User: The target is peptide methionine sulfoxide reductase MsrB, from bacteria.

Target sequence: MADDKTLTDAEWRERLSPEQYHVLREAGTERAFTGKYDKHYDAGEYYCAGCGAKLFASDAKYNSGCGWPAFTKPAEGEAVTEHRDTSFGMVRTEVVCSNCDGHLGHVFPDGPPDAGGMRYCINSASLSFEPDDTSGDDAD

Starting minibinder: SPYEELVEILIRILEENGFIKSEEQREMYRKLYSETMKGSAEDRDKIINFFAITFPKYNHEIAPYL

The two are predicted to dock like this:
Amino acid sequence: MADDKTLTDAEWRERLSPEQYHVLREAGTERAFTGKYDKHYDAGEYYCAGCGAKLFASDAKYNSGCGWPAFTKPAEGEAVTEHRDTSFGMVRTEVVCSNCDGHLGHVFPDGPPDAGGMRYCINSASLSFEPDDTSGDDAD
Amino acid sequence: SPYEELVEILIRILEENGFIKSEEQREMYRKLYSETMKGSAEDRDKIINFFAITFPKYNHEIAPYL
Repeated sequence: MADDKTLTDAEWRERLSPEQYHVLREAGTERAFTGKYDKHYDAGEYYCAGCGAKLFASDAKYNSGCGWPAFTKPAEGEAVTEHRDTSFGMVRTEVVCSNCDGHLGHVFPDGPPDAGGMRYCINSASLSFEPDDTSGDDAD
Repeated sequence: SPYEELVEILIRILEENGFIKSEEQREMYRKLYSETMKGSAEDRDKIINFFAITFPKYNHEIAPYL
């Protein structure tokens, strides 16, 4: 079984939809206000659409008004890796999945001060949402 | 042109957020963004999305161009 970091571009194209590939493997950005999780606040967890690693939880998701899903923190500190990114004459901090190196989005220091001051602005196409399992929690 | 107004909005956003330290920098950004606006609709969408994600408090000013 191949490590996700060693998959070829052709293998990623087979696994991913064109939109997912454009974001995760080509570092594309979905259009503002079009992503399926932009206005999504159901309780649950967000996984990397490429490799299935857990990246964010709904309790860190908030409405930043930016047009993309926004989180105050990753689910775990090592879930994502940060890289320097230079575009349009400016430096930003890129956020990638630590497991498969898939592009997720960017992080900015303009988040809610009472939640750590960070805004992880993430493409919906890089995520797969799983709702909380209330059946298991209720253990009837 | 509507894009000339947008370029001036983008430049002001940079000034208010401390990215422009000289008139030379200001003109560098103006030239870069003006050339981008002359390109394809896809190129224009990329820079508009860039500013929307980077500076969300200005989205009310950028929204007409999204």

Expert: All structures and binding outcomes here are computed predictions, not measurements.

User: For binding to the target, is the design with Y29N and N59M an upgrade or a downgrade?

Expert: Neither; it is predicted to be a sideways move. Binder Tyr29 hydrogen-bonds to the backbone of target Gly89, whereas Asn29 finds no lasting partner. Binder Met59 trades a hydrogen bond to the backbone of target Gly65 for packing against target Phe33 and Cys66, while binder Pro56 leaves that cysteine. Gains and losses may cancel. The start remains the template, the best design so far, on which substitutions are made.

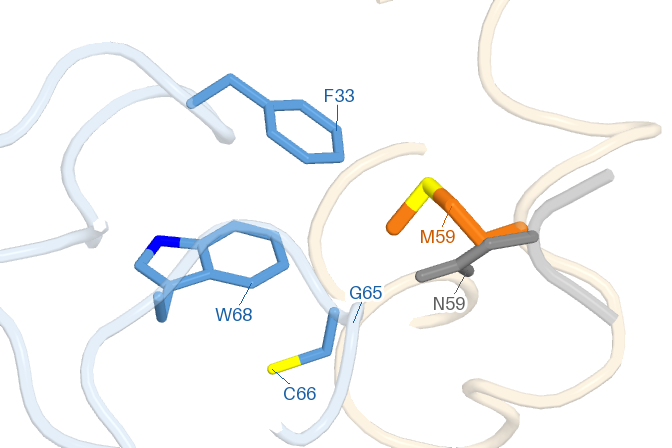
N59M with target Phe33, Gly65 and Cys66, showing the old side chain in gray, the new in orange and the target in blue. Throughout, dashed lines are the polar contacts of just the one model drawn; a bond that most other predictions lack is treated as absent in the text.

User: Is it true that T54W would leave binding unaffected?

Expert: No, predicted binding drops. Binder Thr54, in helix 3, rests against target Phe108, and with tryptophan there the binder cannot be placed reliably. The large ring may not fit where threonine does.

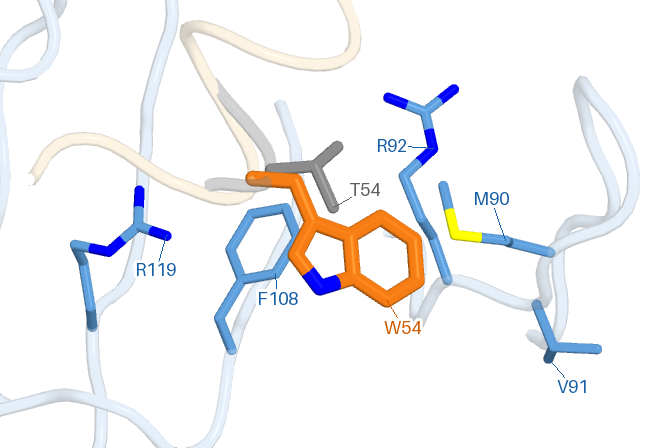
T54W with target Met90, Arg92 and Phe108.

User: Is F19I with I53E an upgrade?

Expert: Yes, a large predicted upgrade, and this design becomes the template. Like isoleucine, binder Glu53 in helix 3 lies against target Trp68, Phe108 and Cys121 and bonds through its backbone to target Arg119. It adds a salt bridge to target Arg92 and a hydrogen bond to target His106, and binder Thr54 also bonds to that arginine. In a binder loop, Ile19 only grazes target Met90, where Phe19 packs. The new polar contacts probably explain the gain, though the two substitutions are not separated here.

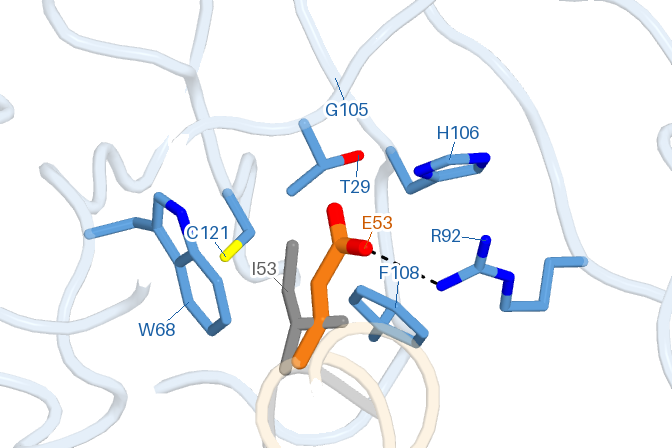
I53E among target Trp68, Arg92, His106 and Phe108.

User: Can you tell me whether I47V with E53D damages the interface?

Expert: Yes, predicted binding suffers greatly. In the template, binder Ile47 meets target Phe88 and binder Glu53 reaches target Arg92 and His106. Both replacements are a carbon shorter and may fall short of these partners, but there is no dependable structure to confirm it.

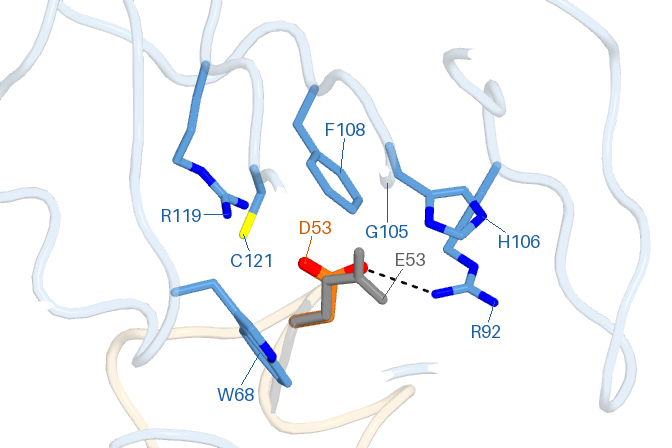
E53D with target Trp68, Arg92 and His106.

User: Good or bad for binding: Y29W with E53R?

Expert: Very bad, by prediction, and the binder's placement becomes uncertain. Tryptophan lacks the hydroxyl that binder Tyr29 offers target Gly89, and arginine reverses the charge facing target Arg92. Either could contribute.

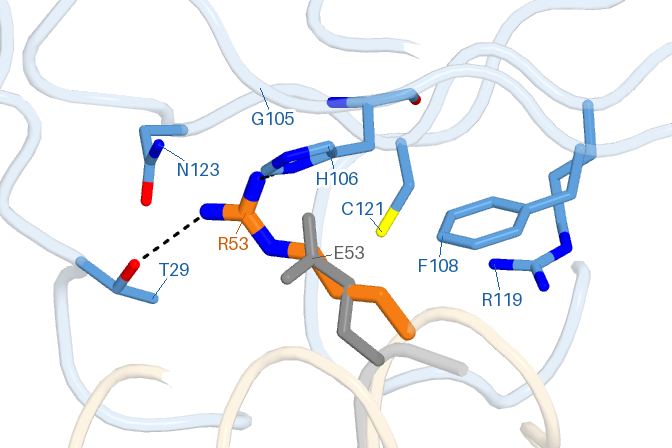
E53R with target His106, Phe108 and Arg119.

User: Does the design with E53L and T54Y retain, exceed or fall short of the template's binding?

Expert: It is predicted to fall far short. Binder Glu53 and Thr54 both make polar contacts with target Arg92. Removing the charge from one and enlarging the other plausibly disrupts that arrangement, although the new contacts cannot be modelled with confidence.

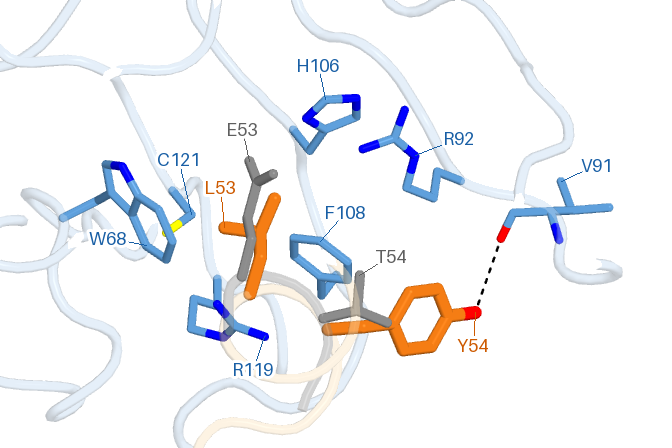
E53L and T54Y with target Trp68, Arg92 and Phe108.

User: Is the I47L design an upgrade or a downgrade?

Expert: A predicted upgrade, so Leu47 joins the template. This position in binder helix 3 sits against target Phe88 before and after, so the contacts do not explain the gain. Leucine branches farther from the backbone and generally suits helices better than isoleucine, which may help.

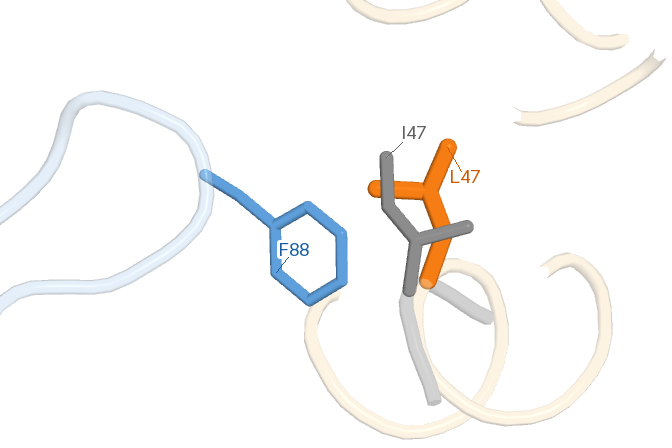
I47L beside target Phe88.

User: Is it true that Y33F with T54P would leave binding unaffected?

Expert: No, computed binding drops sharply, and no trustworthy complex emerges. Phenylalanine lacks the hydroxyl with which binder Tyr33, in helix 2, bonds to the backbone of target Phe88. Proline cannot reproduce the hydrogen bond from binder Thr54 to target Arg92 and may distort helix 3. The share owed to each is unknown.

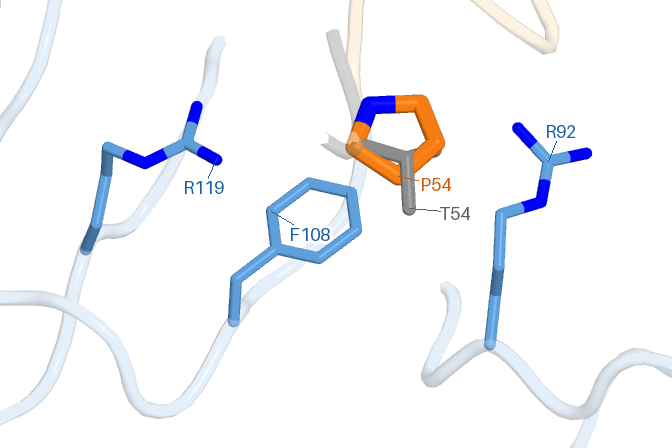
T54P with target Arg92, Phe108 and Arg119.

User: Is E53D alone an upgrade?

Expert: No, a large predicted downgrade. Binder Asp53 keeps the salt bridge to target Arg92 but no longer reaches target His106 or Cys121, and binder Thr54 loses its hold on the arginine. Negative charge alone seems insufficient: glutamate's extra carbon probably lets it engage these partners together.

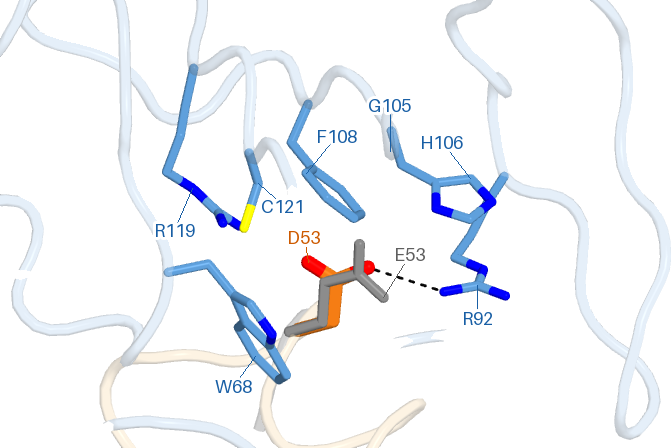
E53D among target Arg92, His106 and Cys121.

User: Would Y33A with F50W damage the interface?

Expert: Yes, binding is expected to suffer badly. Binder Ala33 gives up tyrosine's hydrogen bond and packing with target Phe88. In helix 3, binder Trp50 keeps target Phe88, Met90 and Arg92 but loses Ser87. Binder Ile19 replaces Phe51 against target Met90, and binder Glu53 leaves target Cys121. The missing tyrosine, the bulkier ring or both may be responsible.

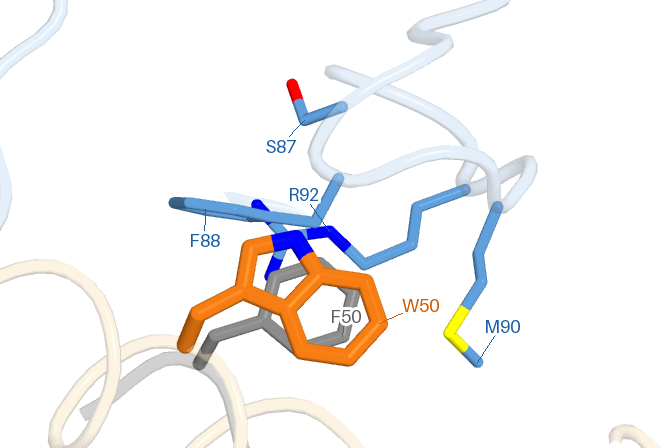
F50W with target Ser87, Phe88, Met90 and Arg92.

User: Good or bad for binding: Y33R?

Expert: Very bad, the predictions say. Binder Arg33 only brushes target Phe88, without tyrosine's hydrogen bond. Binder Tyr29 and Leu32 also lose target Gly89 and Phe88 respectively, although binder Ile19 settles against target Met90. This suggests that the tyrosine at position 33 helps seat helix 2 on this target loop.

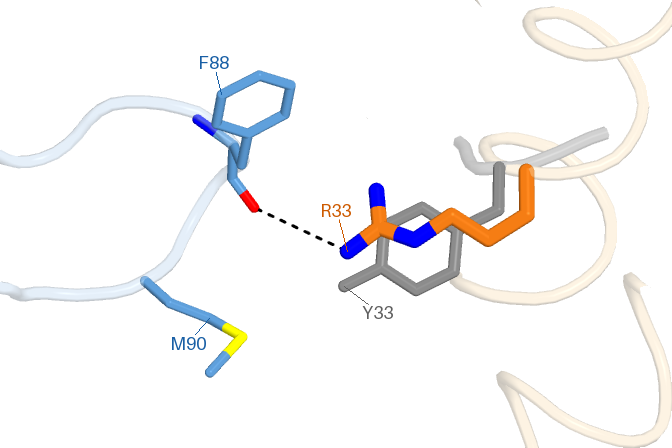
Y33R with target Phe88 and Met90.

User: Determine whether the design with L32H and P56T retains, exceeds or falls short of the template's binding.

Expert: It falls far short in the predictions. In the template, binder Leu32 lies against target Phe88, and binder Pro56, in the loop after helix 3, against target Cys66 and Arg119. More polar replacements may pack poorly, and losing proline may loosen the loop, but the modelled complex is too uncertain to tell.

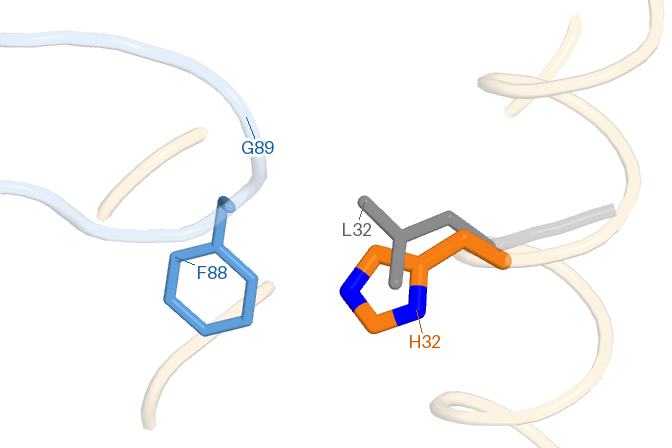
L32H, laid onto the template's pose, with target Phe88 and Gly89.

User: Is the design with D43E and L66Q an upgrade or a downgrade?

Expert: A predicted upgrade, and both substitutions enter the template. Binder Glu43 in helix 3 just reaches target Phe88, while Asp43 has no stable contact. At the binder's end, Leu66 packs against target Ala32 and Phe33, whereas Gln66 skims target Arg31 and Ala32. These light touches explain little. The benefit may be indirect, since binder Asn49 gains packing with target Thr29 and a hydrogen bond to its backbone.

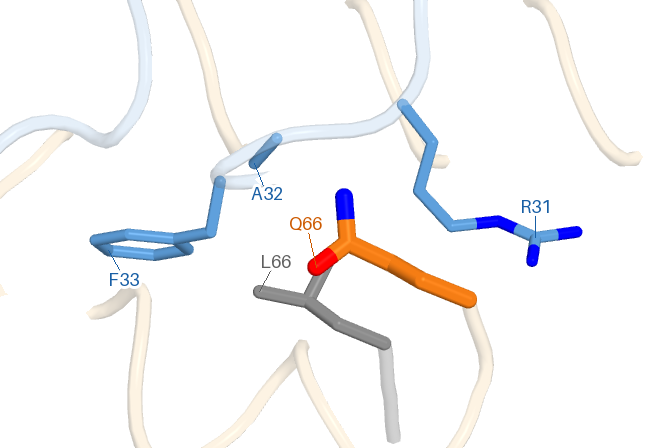
L66Q with target Arg31, Ala32 and Phe33.

User: Is it true that E53L alone would leave binding unaffected?

Expert: No, modelled binding drops. Binder Leu53 still fits against target Trp68, Phe108 and Cys121 but cannot make glutamate's polar contacts with target Arg92 and His106. Binder Asn49 also loses target Thr29. Packing seems to supply only part of what this site favors.

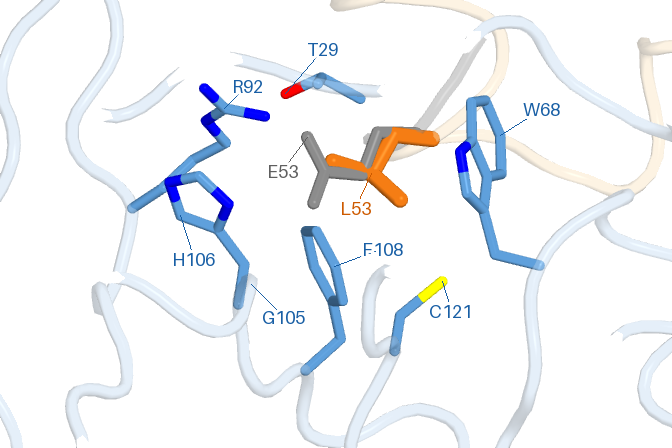
E53L among target Trp68, Arg92, His106 and Cys121.

User: Is E53R by itself an upgrade?

Expert: No, a predicted downgrade. Binder Arg53 hydrogen-bonds to target His106 and the backbone of target Cys121, but it puts a positive charge beside target Arg92 in place of the salt bridge. Binder Thr54 loses its bond to that target arginine, and binder Asn49 leaves target Thr29. Repulsion is a likely contributor.

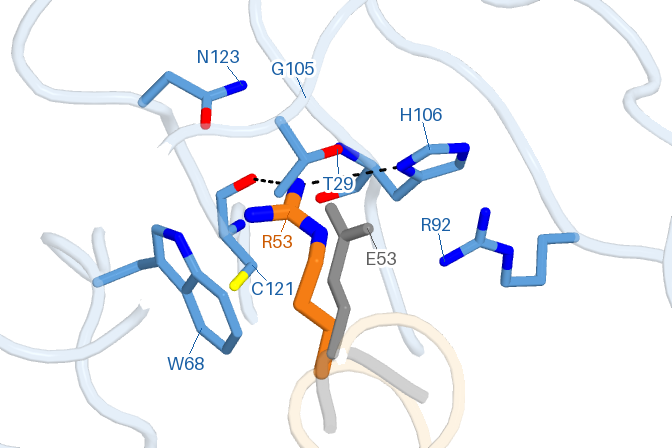
E53R with target Thr29, Arg92, His106 and Cys121.

User: Can you tell me whether F51Q damages the interface?

Expert: Yes, predicted binding suffers. Binder Phe51 in helix 3 rests on target Met90, while Gln51 makes no persistent contact. Binder Leu14 in helix 1 also loses the methionine, though binder Ile19 gains it. A polar side chain probably weakens this hydrophobic cluster.

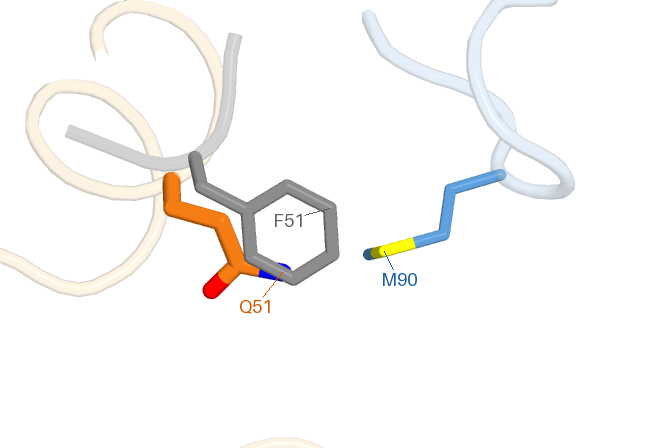
F51Q beside target Met90.

User: Good or bad for binding: L47P with N49Y?

Expert: Very bad, as modelled. Binder Pro47 still meets target Phe88, but proline lacks the backbone NH that a helix needs and may strain helix 3. Binder Tyr49 exchanges asparagine's contacts with target Thr29 for packing against target Arg31, to which the backbone of binder Gln66 now bonds. Either substitution could drive the loss.

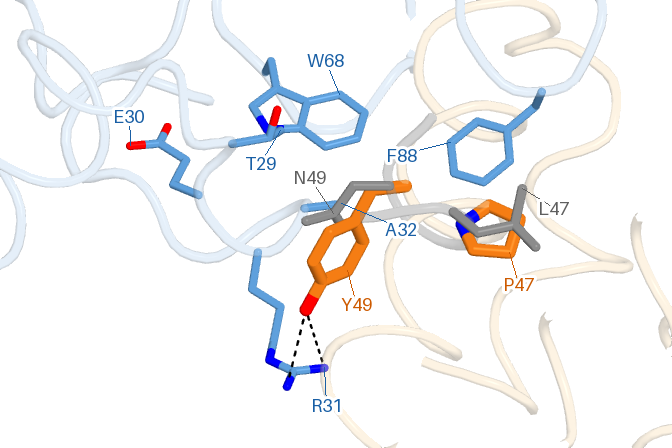
N49Y and L47P with target Thr29, Arg31 and Phe88.

User: Does the design with T36S and A52L retain, exceed or fall short of the template's binding?

Expert: It is expected to retain it, and the template stays unchanged. Position 36 in binder helix 2 grazes target Phe88 either way, and binder Leu52 leans on target Trp68 as alanine does. Binder Asn49 loses its hydrogen bond to target Thr29 but gains contact with the same tryptophan, perhaps an even trade.

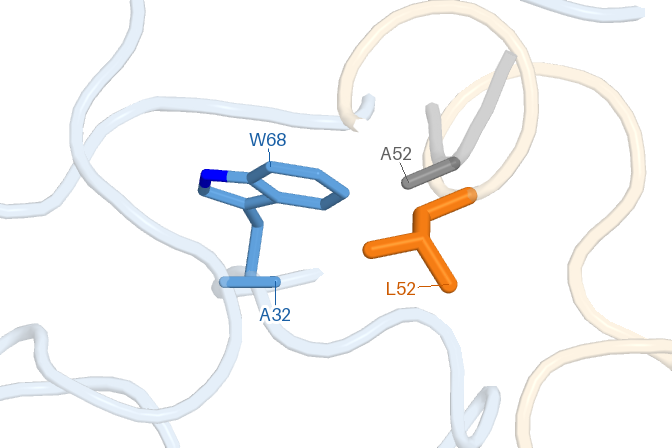
A52L with target Ala32 and Trp68.

User: Is the F55Y design an upgrade or a downgrade?

Expert: Neither; a predicted sideways move that is not carried forward. Both rings in this binder loop lie against target Met90, so the hydroxyl appears tolerated. Binder Asn49 loses target Thr29 and binder Phe51 loses target Met90, and the contacts do not show why this costs so little.

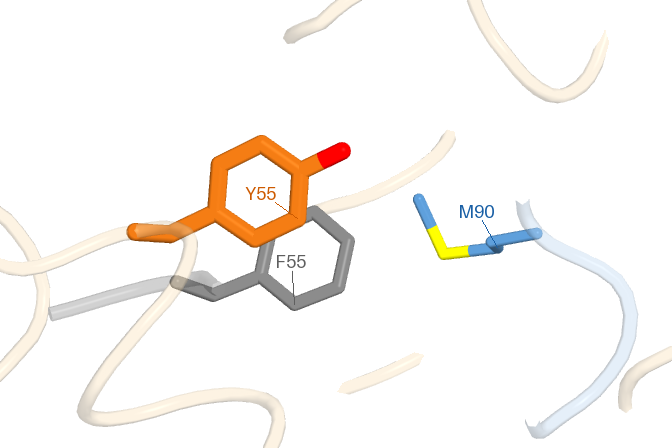
F55Y beside target Met90.

User: Which design is best overall?

Expert: The one carrying F19I, D43E, I47L, I53E and L66Q. It is predicted to bind far better than the start, with a confidently modelled interface.

Its sequence: SPYEELVEILIRILEENGIIKSEEQREMYRKLYSETMKGSAEERDKLINFFAETFPKYNHEIAPYQ

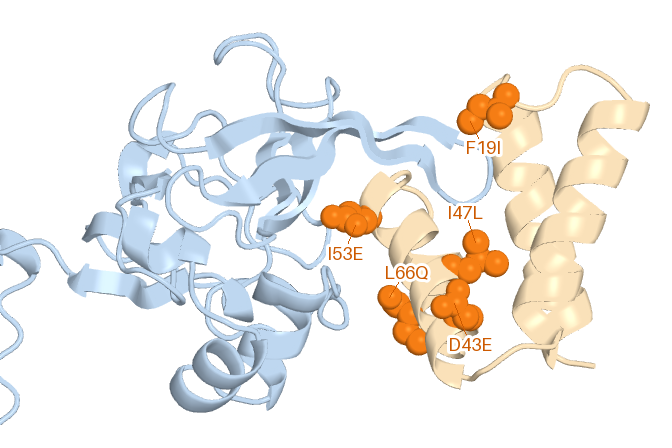
The whole final complex, with the target pale blue, the binder pale orange and side chains that differ from the start as orange spheres.

User: What does this target want from a binder?

Expert: The predictions favor glutamate at binder position 53, reaching target Arg92 and His106 while packed against target Trp68, Phe108 and Cys121. Beside it, they favor the small, polar binder Thr54, which bonds to the same arginine.

Around target Phe88, Gly89 and Met90, they favor aromatic and hydrophobic side chains. Binder Tyr33 supplies both packing and a hydrogen bond to the target backbone, leucine does better than isoleucine at binder position 47, and binder Phe51 helps cover the methionine. Binder Leu14, Tyr29, Leu32 and Phe50 also line this patch, though none is tested alone. Binder Glu43 and Gln66 are favored as a pair, while Tyr55, or Ser36 with Leu52, is tolerated.

On the binder, the predictions argue against aspartate, leucine or arginine at 53, tryptophan at 54, arginine at 33 and glutamine at 51. Proline in helix 3 also looks worth avoiding, although it appears only alongside other substitutions.